User: The target is a maturase from Erysipelotrichaceae, possibly just one domain of it, and the binder is a 64-residue minibinder.

Target sequence: MLEGKLKLKVNREKSKIVNLASNGGKFKYLGFGMGKRADGHYHIYAHMKSRKKCKEKLRIMTNRKRPGKFSDICREIKRSITGWINYYGVAELGSWRKEMGQWLRTRMRMIIWERWKKPRTKYRKLIGLGIPKQYAVMAANTRKGTCRAVHSTTVKRALSNRKLEEWGCPSASRDFESVHPEYSAVRLQFVF

Starting binder: SKEEELRSVKFILAFLKILYKRLKRQEKENGGDEMIEEAIKKAKKHIKLLEELKEQLEKEIAEQ

Structure prediction before any mutation:
């Protein structure tokens, strides 16, 4: 009675899963993408849609005019990244991991730069971060918008990756770590 | 071919076992949320399905 209904469900699910081999090796499952490379290796990656959702959530958290303690913002970001990596970290993230880290640091610099409001404040902060006076004057008096301003050499030197990490900002190499030993073993198992 | 299908099933099965183990660990450490609990249920269900499919394909290949 129920066995016939169960077998029908099993056959439909088997058809979905077996089609990985038959339909070009592309398959979305539980937010993961799966594929077969030209060299015959299978690989698993966080699906593009899942990666886009992660970025959108982080983008909302890093609005350049966001109020509140900077440390609280960093802590919220870290919790979000940790939760995402706890789920998707079994999969390959490739260059996206590095790109997300760079993008996030830019977002954090924008928050800081926006909070320093006046050129006099920006100058004083840059001096305190070790920037020579001539470069601090030029950067503090920029007419560029916040996004362009934080890409300058002077601002990136002042708000270095190390400085941002000291203030609690997520690290790309630490917080977006994706390689999982068990996944690597599975990949090696199916080399040919 | 049935050999290629078996290889694909074995790969997905191995991945699902790793994912299931990781999700169970996360559930223990942080408590479940609806997304994690649903993923665990789906992974467990599909592991059972793939074990059955693996056995069926192995039998069919042996009969060739």
């Amino acid at each position: 009675m129920l066995e016939g209904k169960l077998k029908l469900k099993v056959n439909r699910e088997k058809s979905k899963i077996v089609n990985l081999a038959s339909n070009g090796g592309k398959f979305k499952y539980l937010g993961f993408g799966m594929g077969k490379r030209a060299d015959g290796h299978y690989h698993i990656y966080a699906h593009m849609k899942s990666r886009k959702k992660c970025k959108e959530k982080l983008r909302i958290m890093t609005n350049r005019k966001r109020p509140g303690k900077f440390s609280d913002i960093c802590r919220e970001i870290k919790r979000s990244i940790t939760g995402w990596i706890n789920y998707y970290g079994v999969a390959e993230l490739g260059s996206w991991r590095k790109e997300m880290g760079q993008w996030l640091r830019t977002r954090m610099r924008m928050i800081i730069w926006e909070r320093w409001k006046k050129p006099r404040t920006k100058y004083r902060k840059l001096i305190g971060l070790g920037i020579p006076k001539q470069y601090a004057v030029m950067a503090a008096n920029t007419r560029k918008g916040t996004c362009r301003a934080v890409h300058s050499t002077t601002v990136k030197r002042a708000l270095s990756n190390r400085k941002l990490e000291e203030w609690g900002c997520p690290s790309a190499s630490r917080d977006f770590e994706s390689v999982h030993p068990e996944y690597s073993a599975v990949r090696l198992q199916f080399v040919f | 071919s049935k050999e290629e299908e078996l290889r694909s099933v074995k790969f997905i099965l191995a991945f699902l076992k790793i994912l299931y183990k990781r999700l169970k660990r996360q559930e223990k450490e942080n408590g479940g949320d609806e997304m994690i609990e649903e993923a665990i249920k789906k992974a467990k269900k599909h592991i059972k399905l793939l074990e059955e499919l693996k056995e069926q394909l192995e039998k069919e290949i042996a009969e060739q």

What is the site like?

Advisor: It combines target helices bearing Lys14, Ile17, Val18, Tyr87 and Val90, strands bearing Phe32, Met34, Tyr42 and Ile44, and loop residues such as Phe27 and Tyr29. The binder meets it mainly with its first helix and partly with its second. All structures and binding effects here are inferred by computation, not observed.

User: What happens with asparagine in place of Gln26, in the binder's first helix?

Advisor: It scores about level with the starting design, so Gln26 stays. Either amide rests against the target's Asn86, and shortening the side chain seems to matter little.

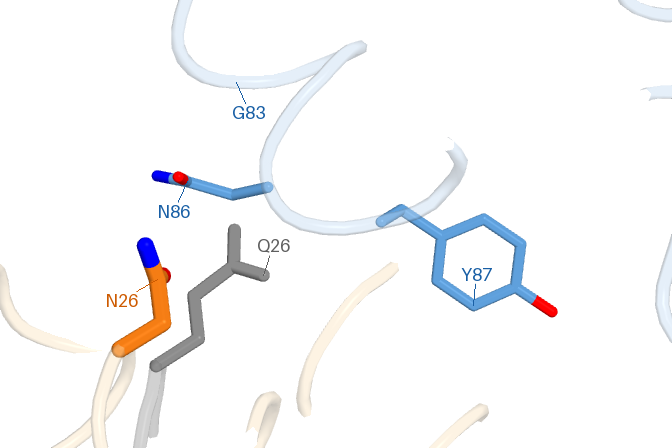
Asparagine in place of Gln26 near the target's Asn86 and Tyr87, with the old side chain gray, the new one orange and target residues blue. Throughout, dashed lines are the polar contacts of just the one model drawn; the text goes by what most predictions agree on, which may be fewer bonds.

User: And arginine in place of Phe15 with proline in place of Leu19, in the same helix?

Advisor: This design scores far below the start and is dropped. Phe15 lies against the target's Phe32, Met34, Ile44 and Val90, and Leu19 against Phe32, but after the replacements no reliable binding arrangement emerges. A charge among nonpolar groups and a helix-breaking proline are both plausible causes.

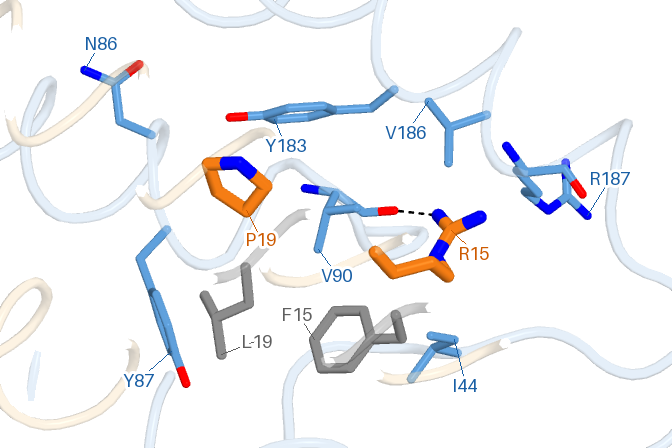
Arginine in place of Phe15 and proline in place of Leu19, with target residues including Ile44, Tyr87 and Val90.

User: What about phenylalanine in place of Ile12, also in the first helix?

Advisor: It is a better predicted binder and becomes the best design so far. Isoleucine meets only the target's Met34, while the ring also reaches Ile17, Phe27 and Tyr29. Filling this nonpolar, partly aromatic patch probably outweighs losses elsewhere, including the salt bridge from binder Glu4 to target Lys36.

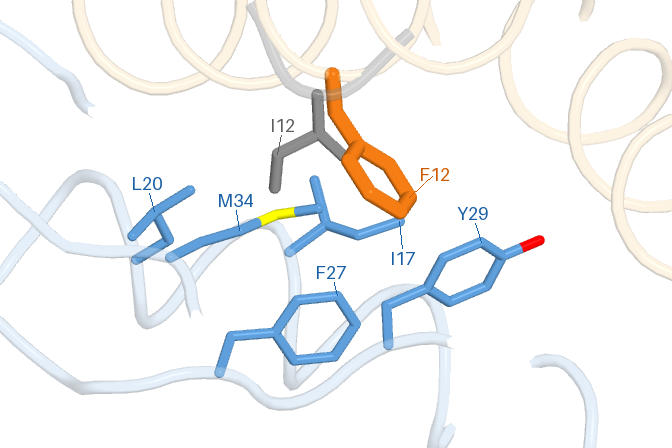
Phenylalanine in place of Ile12 among the target's Ile17, Phe27, Tyr29 and Met34.

User: How does tyrosine in place of nearby Lys10 do?

Advisor: The score hardly moves from the best design so far, and Lys10 is kept. Lysine leans on the target's Phe190, whereas tyrosine only grazes it, so the ring appears to find no useful partner.

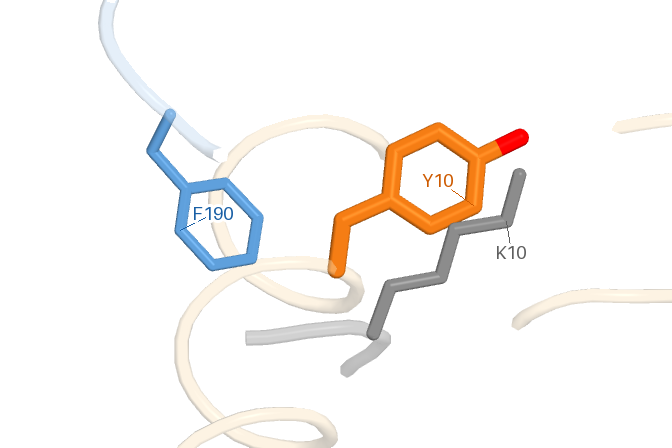
Tyrosine in place of Lys10 beside the target's Phe190.

User: Suppose we put methionine in place of Phe12, glutamate in place of Leu19 and, in the second helix, alanine in place of Leu50?

Advisor: That is a far poorer predicted binder, and it is discarded. The originals cover the target's Ile17, Phe27, Tyr29, Phe32 and Met34; the new design cannot be placed with confidence. Losing the ring, putting a charge by Phe32 and shrinking the side chain at Ile17 could each contribute.

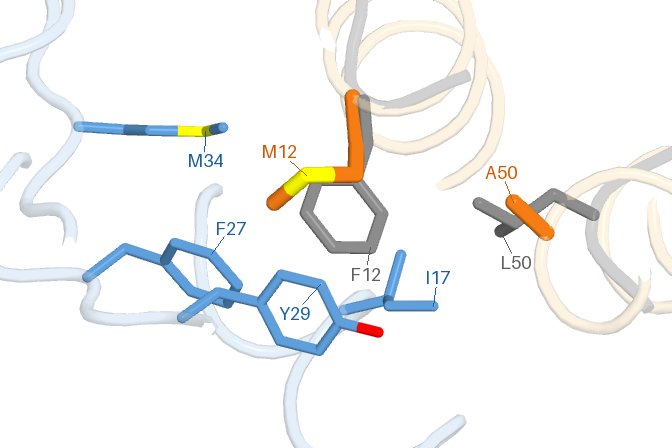
Methionine in place of Phe12 and alanine in place of Leu50, with the target's Ile17, Phe27, Tyr29 and Met34.

User: What does glutamate in place of Ser8 do, early in the first helix?

Advisor: It scores on a par with the best design so far, so serine remains. Serine just brushes the target's Ile17, Leu20, Ala21 and Tyr42. Glutamate settles against Tyr42, and binder Glu4 gains bonds to Lys36 and Tyr42, without any net predicted benefit.

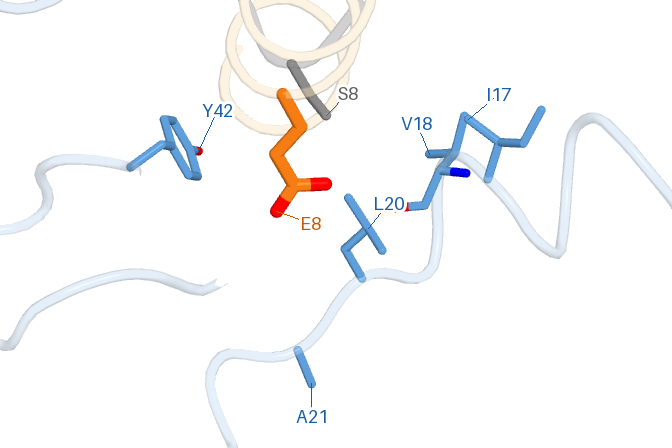
Glutamate in place of Ser8 near the target's Ile17, Ala21 and Tyr42.

User: And phenylalanine in place of Glu4, with tyrosine in place of Ala39 and aspartate in place of Leu53 in the second helix?

Advisor: Together they score below the best design so far and are left out. The binder repositions: Phe4 finds the target's Val18, Tyr39 adds Tyr87 to alanine's contact with Leu30, and Asp53 swaps leucine's packing against Lys14 for a salt bridge. These contacts look reasonable and do not explain the decline.

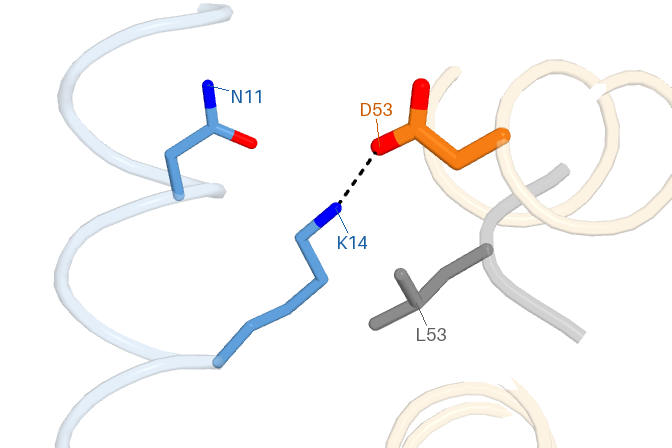
Aspartate in place of Leu53 near the target's Asn11 and Lys14.

User: What about tyrosine in place of Leu53, alone?

Advisor: This scores above the best design so far and takes over. Leucine lies against the target's Lys14, while tyrosine lies against Val18, and binder Glu5 and Ser8 now meet Ser22. The broad ring may suit valine's nonpolar surface and help seat this end of the binder.

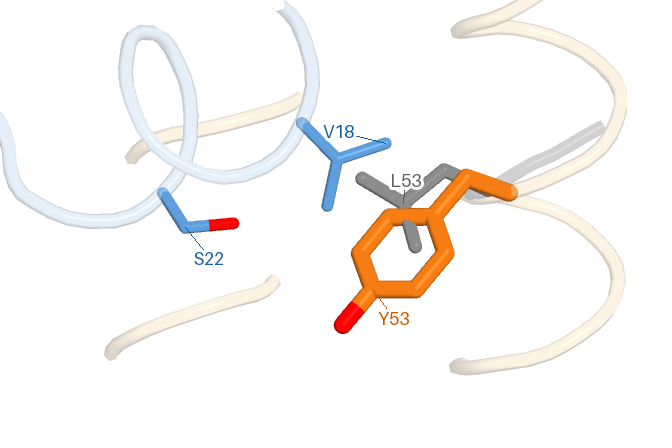
Tyrosine in place of Leu53 near the target's Val18 and Ser22, with the old binder overlaid on the new pose.

User: How about isoleucine in place of Gln26, plus valine in place of Ala43 and isoleucine in place of Leu49 in the second helix?

Advisor: The result is a better predicted binder, and all three are carried forward. Ile26 and Val43 turn glancing contacts into packing against the target's Tyr87 and Tyr29, respectively, while Ile49 keeps leucine's partners, Lys14 and Ile17. Branched nonpolar side chains plausibly suit those tyrosine rings, though no single replacement can take the credit.

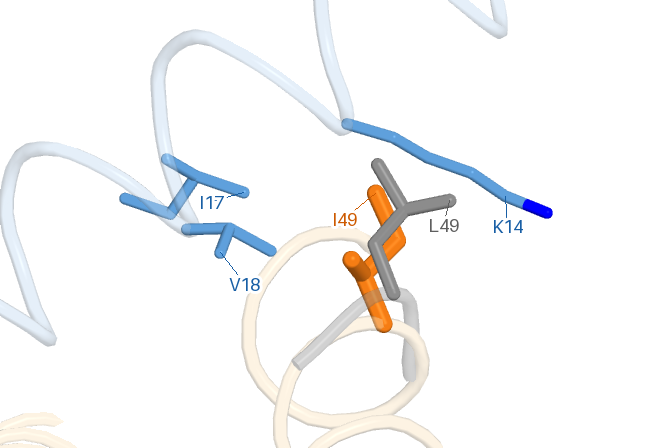
Isoleucine in place of Leu49 beside the target's Lys14, Ile17 and Val18.

User: And glutamine in place of Glu52, in the second helix?

Advisor: Predicted binding is essentially unchanged, so Glu52 stays. Glutamate only skims the target's Lys14 and glutamine makes no lasting contact, suggesting this charge contributes little.

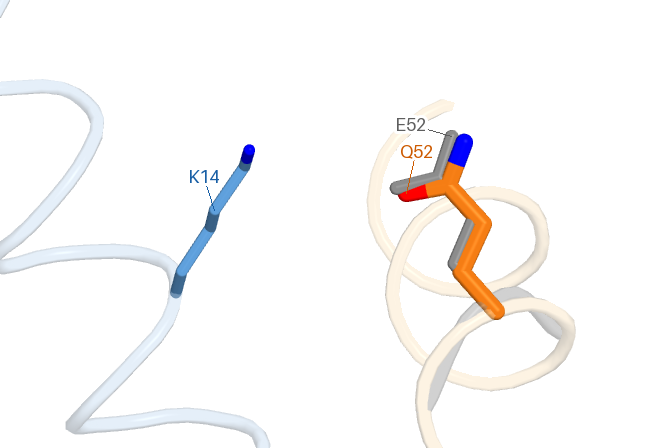
Glutamine in place of Glu52 near the target's Lys14.

User: What happens with isoleucine in place of Phe12 and valine in place of Phe15?

Advisor: The pair scores below the best design so far, and both rings are retained. Ile12 keeps the target's Ile17, Tyr29 and Met34 but loses Ala21 and Phe27. Val15 keeps Ile44 but trades Phe32 for Tyr183, and the binder sits differently. Smaller side chains probably underfill this surface, as the earlier comparison at position 12 suggests.

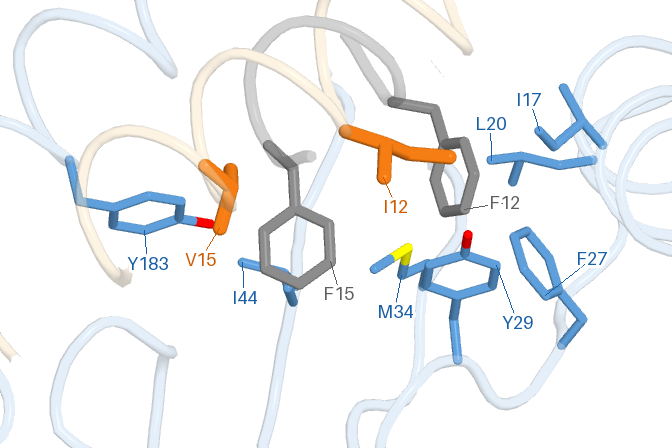
Isoleucine in place of Phe12 and valine in place of Phe15, with target residues including Phe27, Tyr29, Met34 and Ile44.

User: What about leucine in place of Arg22, in the first helix, with lysine in place of Ala39?

Advisor: This design scores above the best design so far and succeeds it. Leu22 gives up arginine's hydrogen bond to the target's Asn86, keeps Val90 and adds Tyr87, neighbors that suit a nonpolar side chain. Lys39, like alanine, is only loosely in contact. Binder Phe11 also moves from Phe190 to Leu188 and Phe192. Leucine seems the likelier contributor, but it is not tested alone.

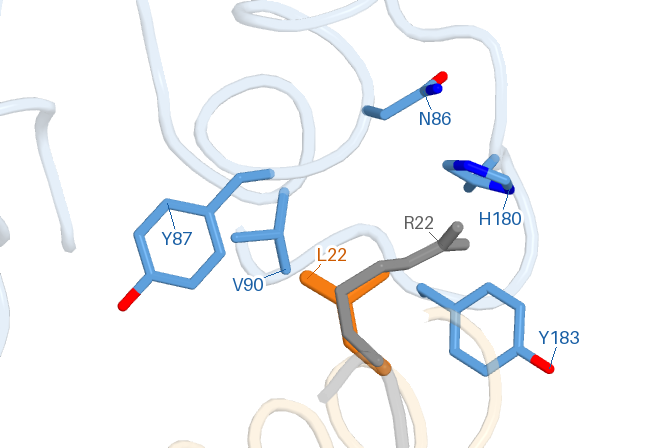
Leucine in place of Arg22, with target residues including Asn86, Tyr87 and Val90.

User: And alanine in place of Ser8, tyrosine in place of Phe15 and glutamate in place of Leu22?

Advisor: That combination scores far below the best design so far and is set aside. Ala8 cannot make the hydrogen bonds serine now forms with the backbone of the target's Ala21 and Gly24. Tyr15 keeps Phe32 and Ile44 but brings a hydroxyl into nonpolar surroundings, and Glu22 loses Tyr87 while putting a charge beside Val90. Any of these might be costly.

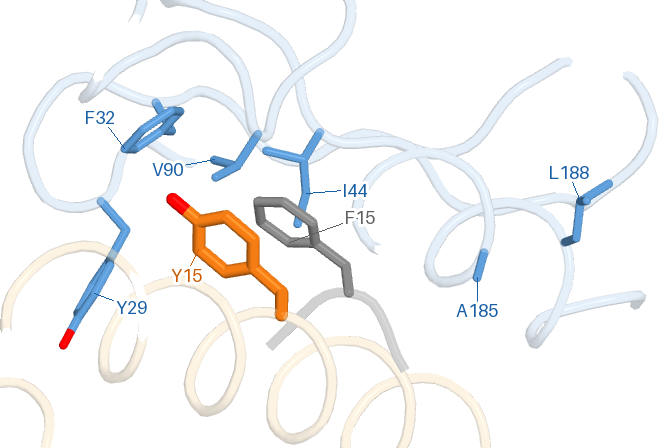
Tyrosine in place of Phe15, with target residues including Tyr29, Phe32, Ile44 and Val90.

User: How does tryptophan in place of His46, in the second helix, fare?

Advisor: It is a poorer predicted binder, so histidine stays. Both rings lie against the target's Glu13, Ile17 and Tyr29, but only histidine hydrogen-bonds to Glu13 and Tyr29. Those bonds probably matter more than extra bulk.

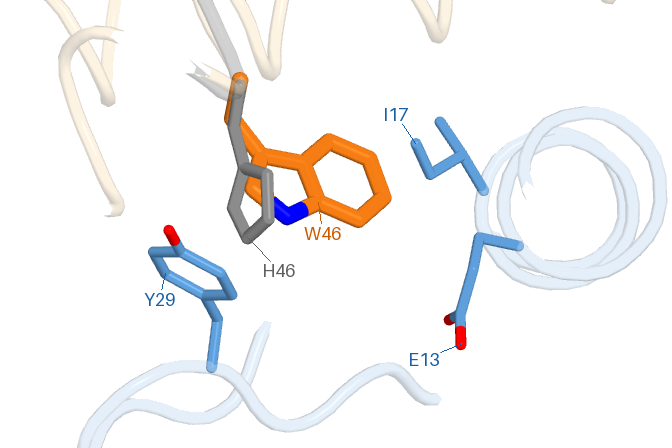
Tryptophan in place of His46 near the target's Glu13, Ile17 and Tyr29, with the old binder overlaid on the new pose.

User: And aspartate in place of Glu4, near the start of the first helix?

Advisor: It roughly ties with the best design so far and is not adopted. Glutamate merely brushes the target's Lys36 and Tyr42, and aspartate only Tyr42, so there seems little to lose.

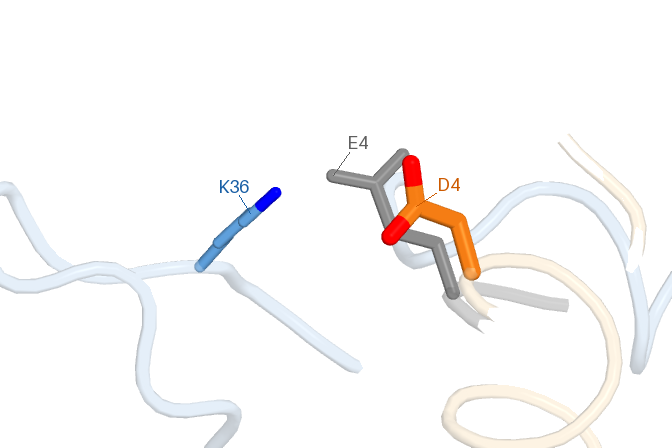
Aspartate in place of Glu4 near the target's Lys36.

User: What about tyrosine in place of Phe15 with methionine in place of Val43?

Advisor: Predicted binding is far poorer, and neither is kept. Tyr15 retains the target's Phe32 and Ile44, adds Phe27, Tyr29 and Met34, and hydrogen-bonds to the backbone of Tyr29 and Phe32. Met43 meets Tyr29 as valine does. These richer contacts do not account for the drop. Both designs with Tyr15 fall steeply, which casts suspicion on its hydroxyl, but each has other replacements.

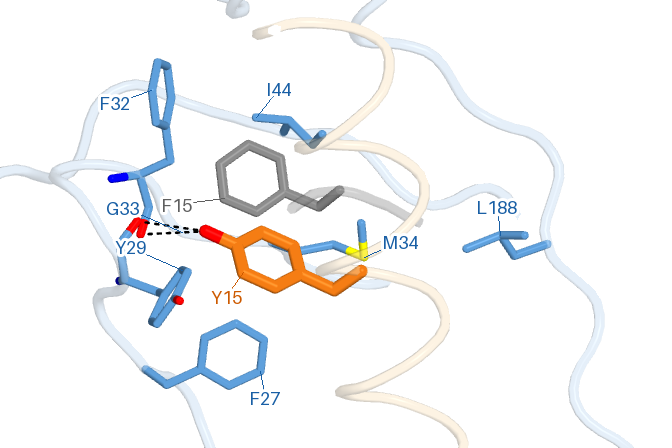
Tyrosine in place of Phe15, with target residues including Phe27, Tyr29, Phe32, Met34 and Ile44.

User: Suppose we use aspartate in place of Ser8, phenylalanine in place of Ile26 and valine in place of Lys39?

Advisor: The design scores below the best design so far, which stands. Asp8 exchanges serine's hydrogen bonds to the target's Ala21 and Gly24 for one to Tyr42 and a salt bridge with Lys36. Phe26 adds Asn86 to Tyr87, and Val39 closes on Leu30. Lost contacts elsewhere, such as binder Ala14 with target Leu188, may offset these gains, but the cause is unclear.

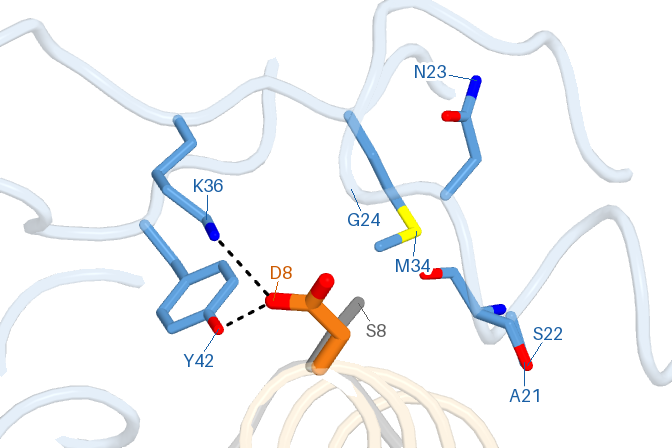
Aspartate in place of Ser8, with target residues including Ala21, Gly24, Lys36 and Tyr42.

User: And glutamate in place of both Phe11 and Phe12?

Advisor: This scores far below the best design so far and is rejected. Phe11 nestles among the target's Met34, Tyr42, His43, Ile44, Leu188 and Phe192, whereas Glu11, in a displaced binder, just meets Phe27 and hydrogen-bonds to Tyr42. Glu12 keeps Ile17 and Phe27 but loses Ala21, Tyr29 and Met34. Charged groups are probably poor substitutes for rings on so nonpolar a surface.

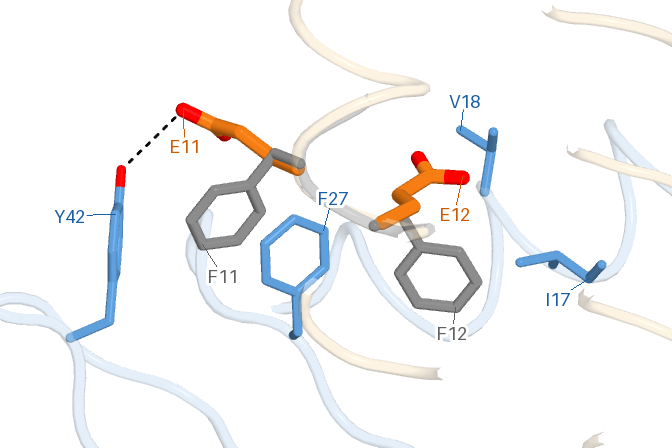
Glutamate in place of Phe11 and Phe12 near the target's Ile17, Val18, Phe27 and Tyr42, with the old binder overlaid on the new pose.

User: Which design is best overall?

Advisor: The one that accumulates Phe12, Leu22, Ile26, Lys39, Val43, Ile49 and Tyr53. It is a far better predicted binder than the start, with a confidently modelled interface.

Final binder: SKEEELRSVKFFLAFLKILYKLLKRIEKENGGDEMIEEKIKKVKKHIKILEEYKEQLEKEIAEQ

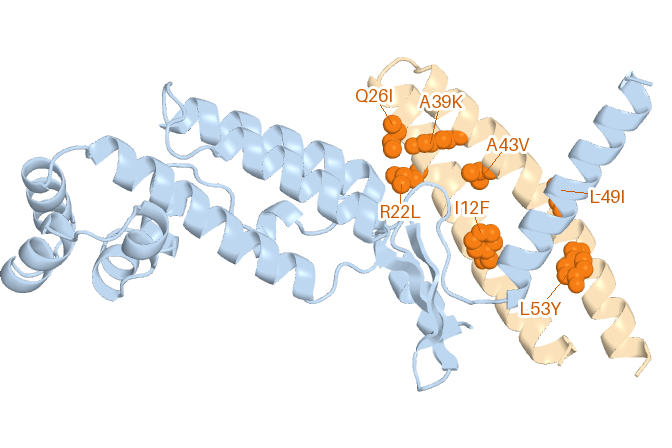
The final complex, with the target pale blue, the binder pale orange and side chains that differ from the start as orange spheres.

User: What does this target want from a binder?

Advisor: The predictions favor a nonpolar face on the first helix. Phenylalanines at binder positions 11, 12 and 15 cover the target's Phe27, Tyr29, Phe32, Met34 and Ile44, while Leu19, Leu22 and Ile26 gather around its Tyr87. On the second helix, they favor Val43 against target Tyr29, Ile49 and Leu50 against Ile17, and Tyr53 against Val18. Among polar binder residues, His46 is worth keeping for its hydrogen bonds, and perhaps Ser8 too.

The clearest evidence concerns positions 12, 46 and 53, where single replacements change the outcome; the other preferences rest on combinations and contacts. The replacements tried alone at 4, 10 and 52 make little difference. The predictions discourage charges or proline in the nonpolar face, smaller side chains at 12 and 15, tryptophan at 46 and, less certainly, tyrosine at 15. An added salt bridge or hydrogen bond is no guarantee of a better predicted binder.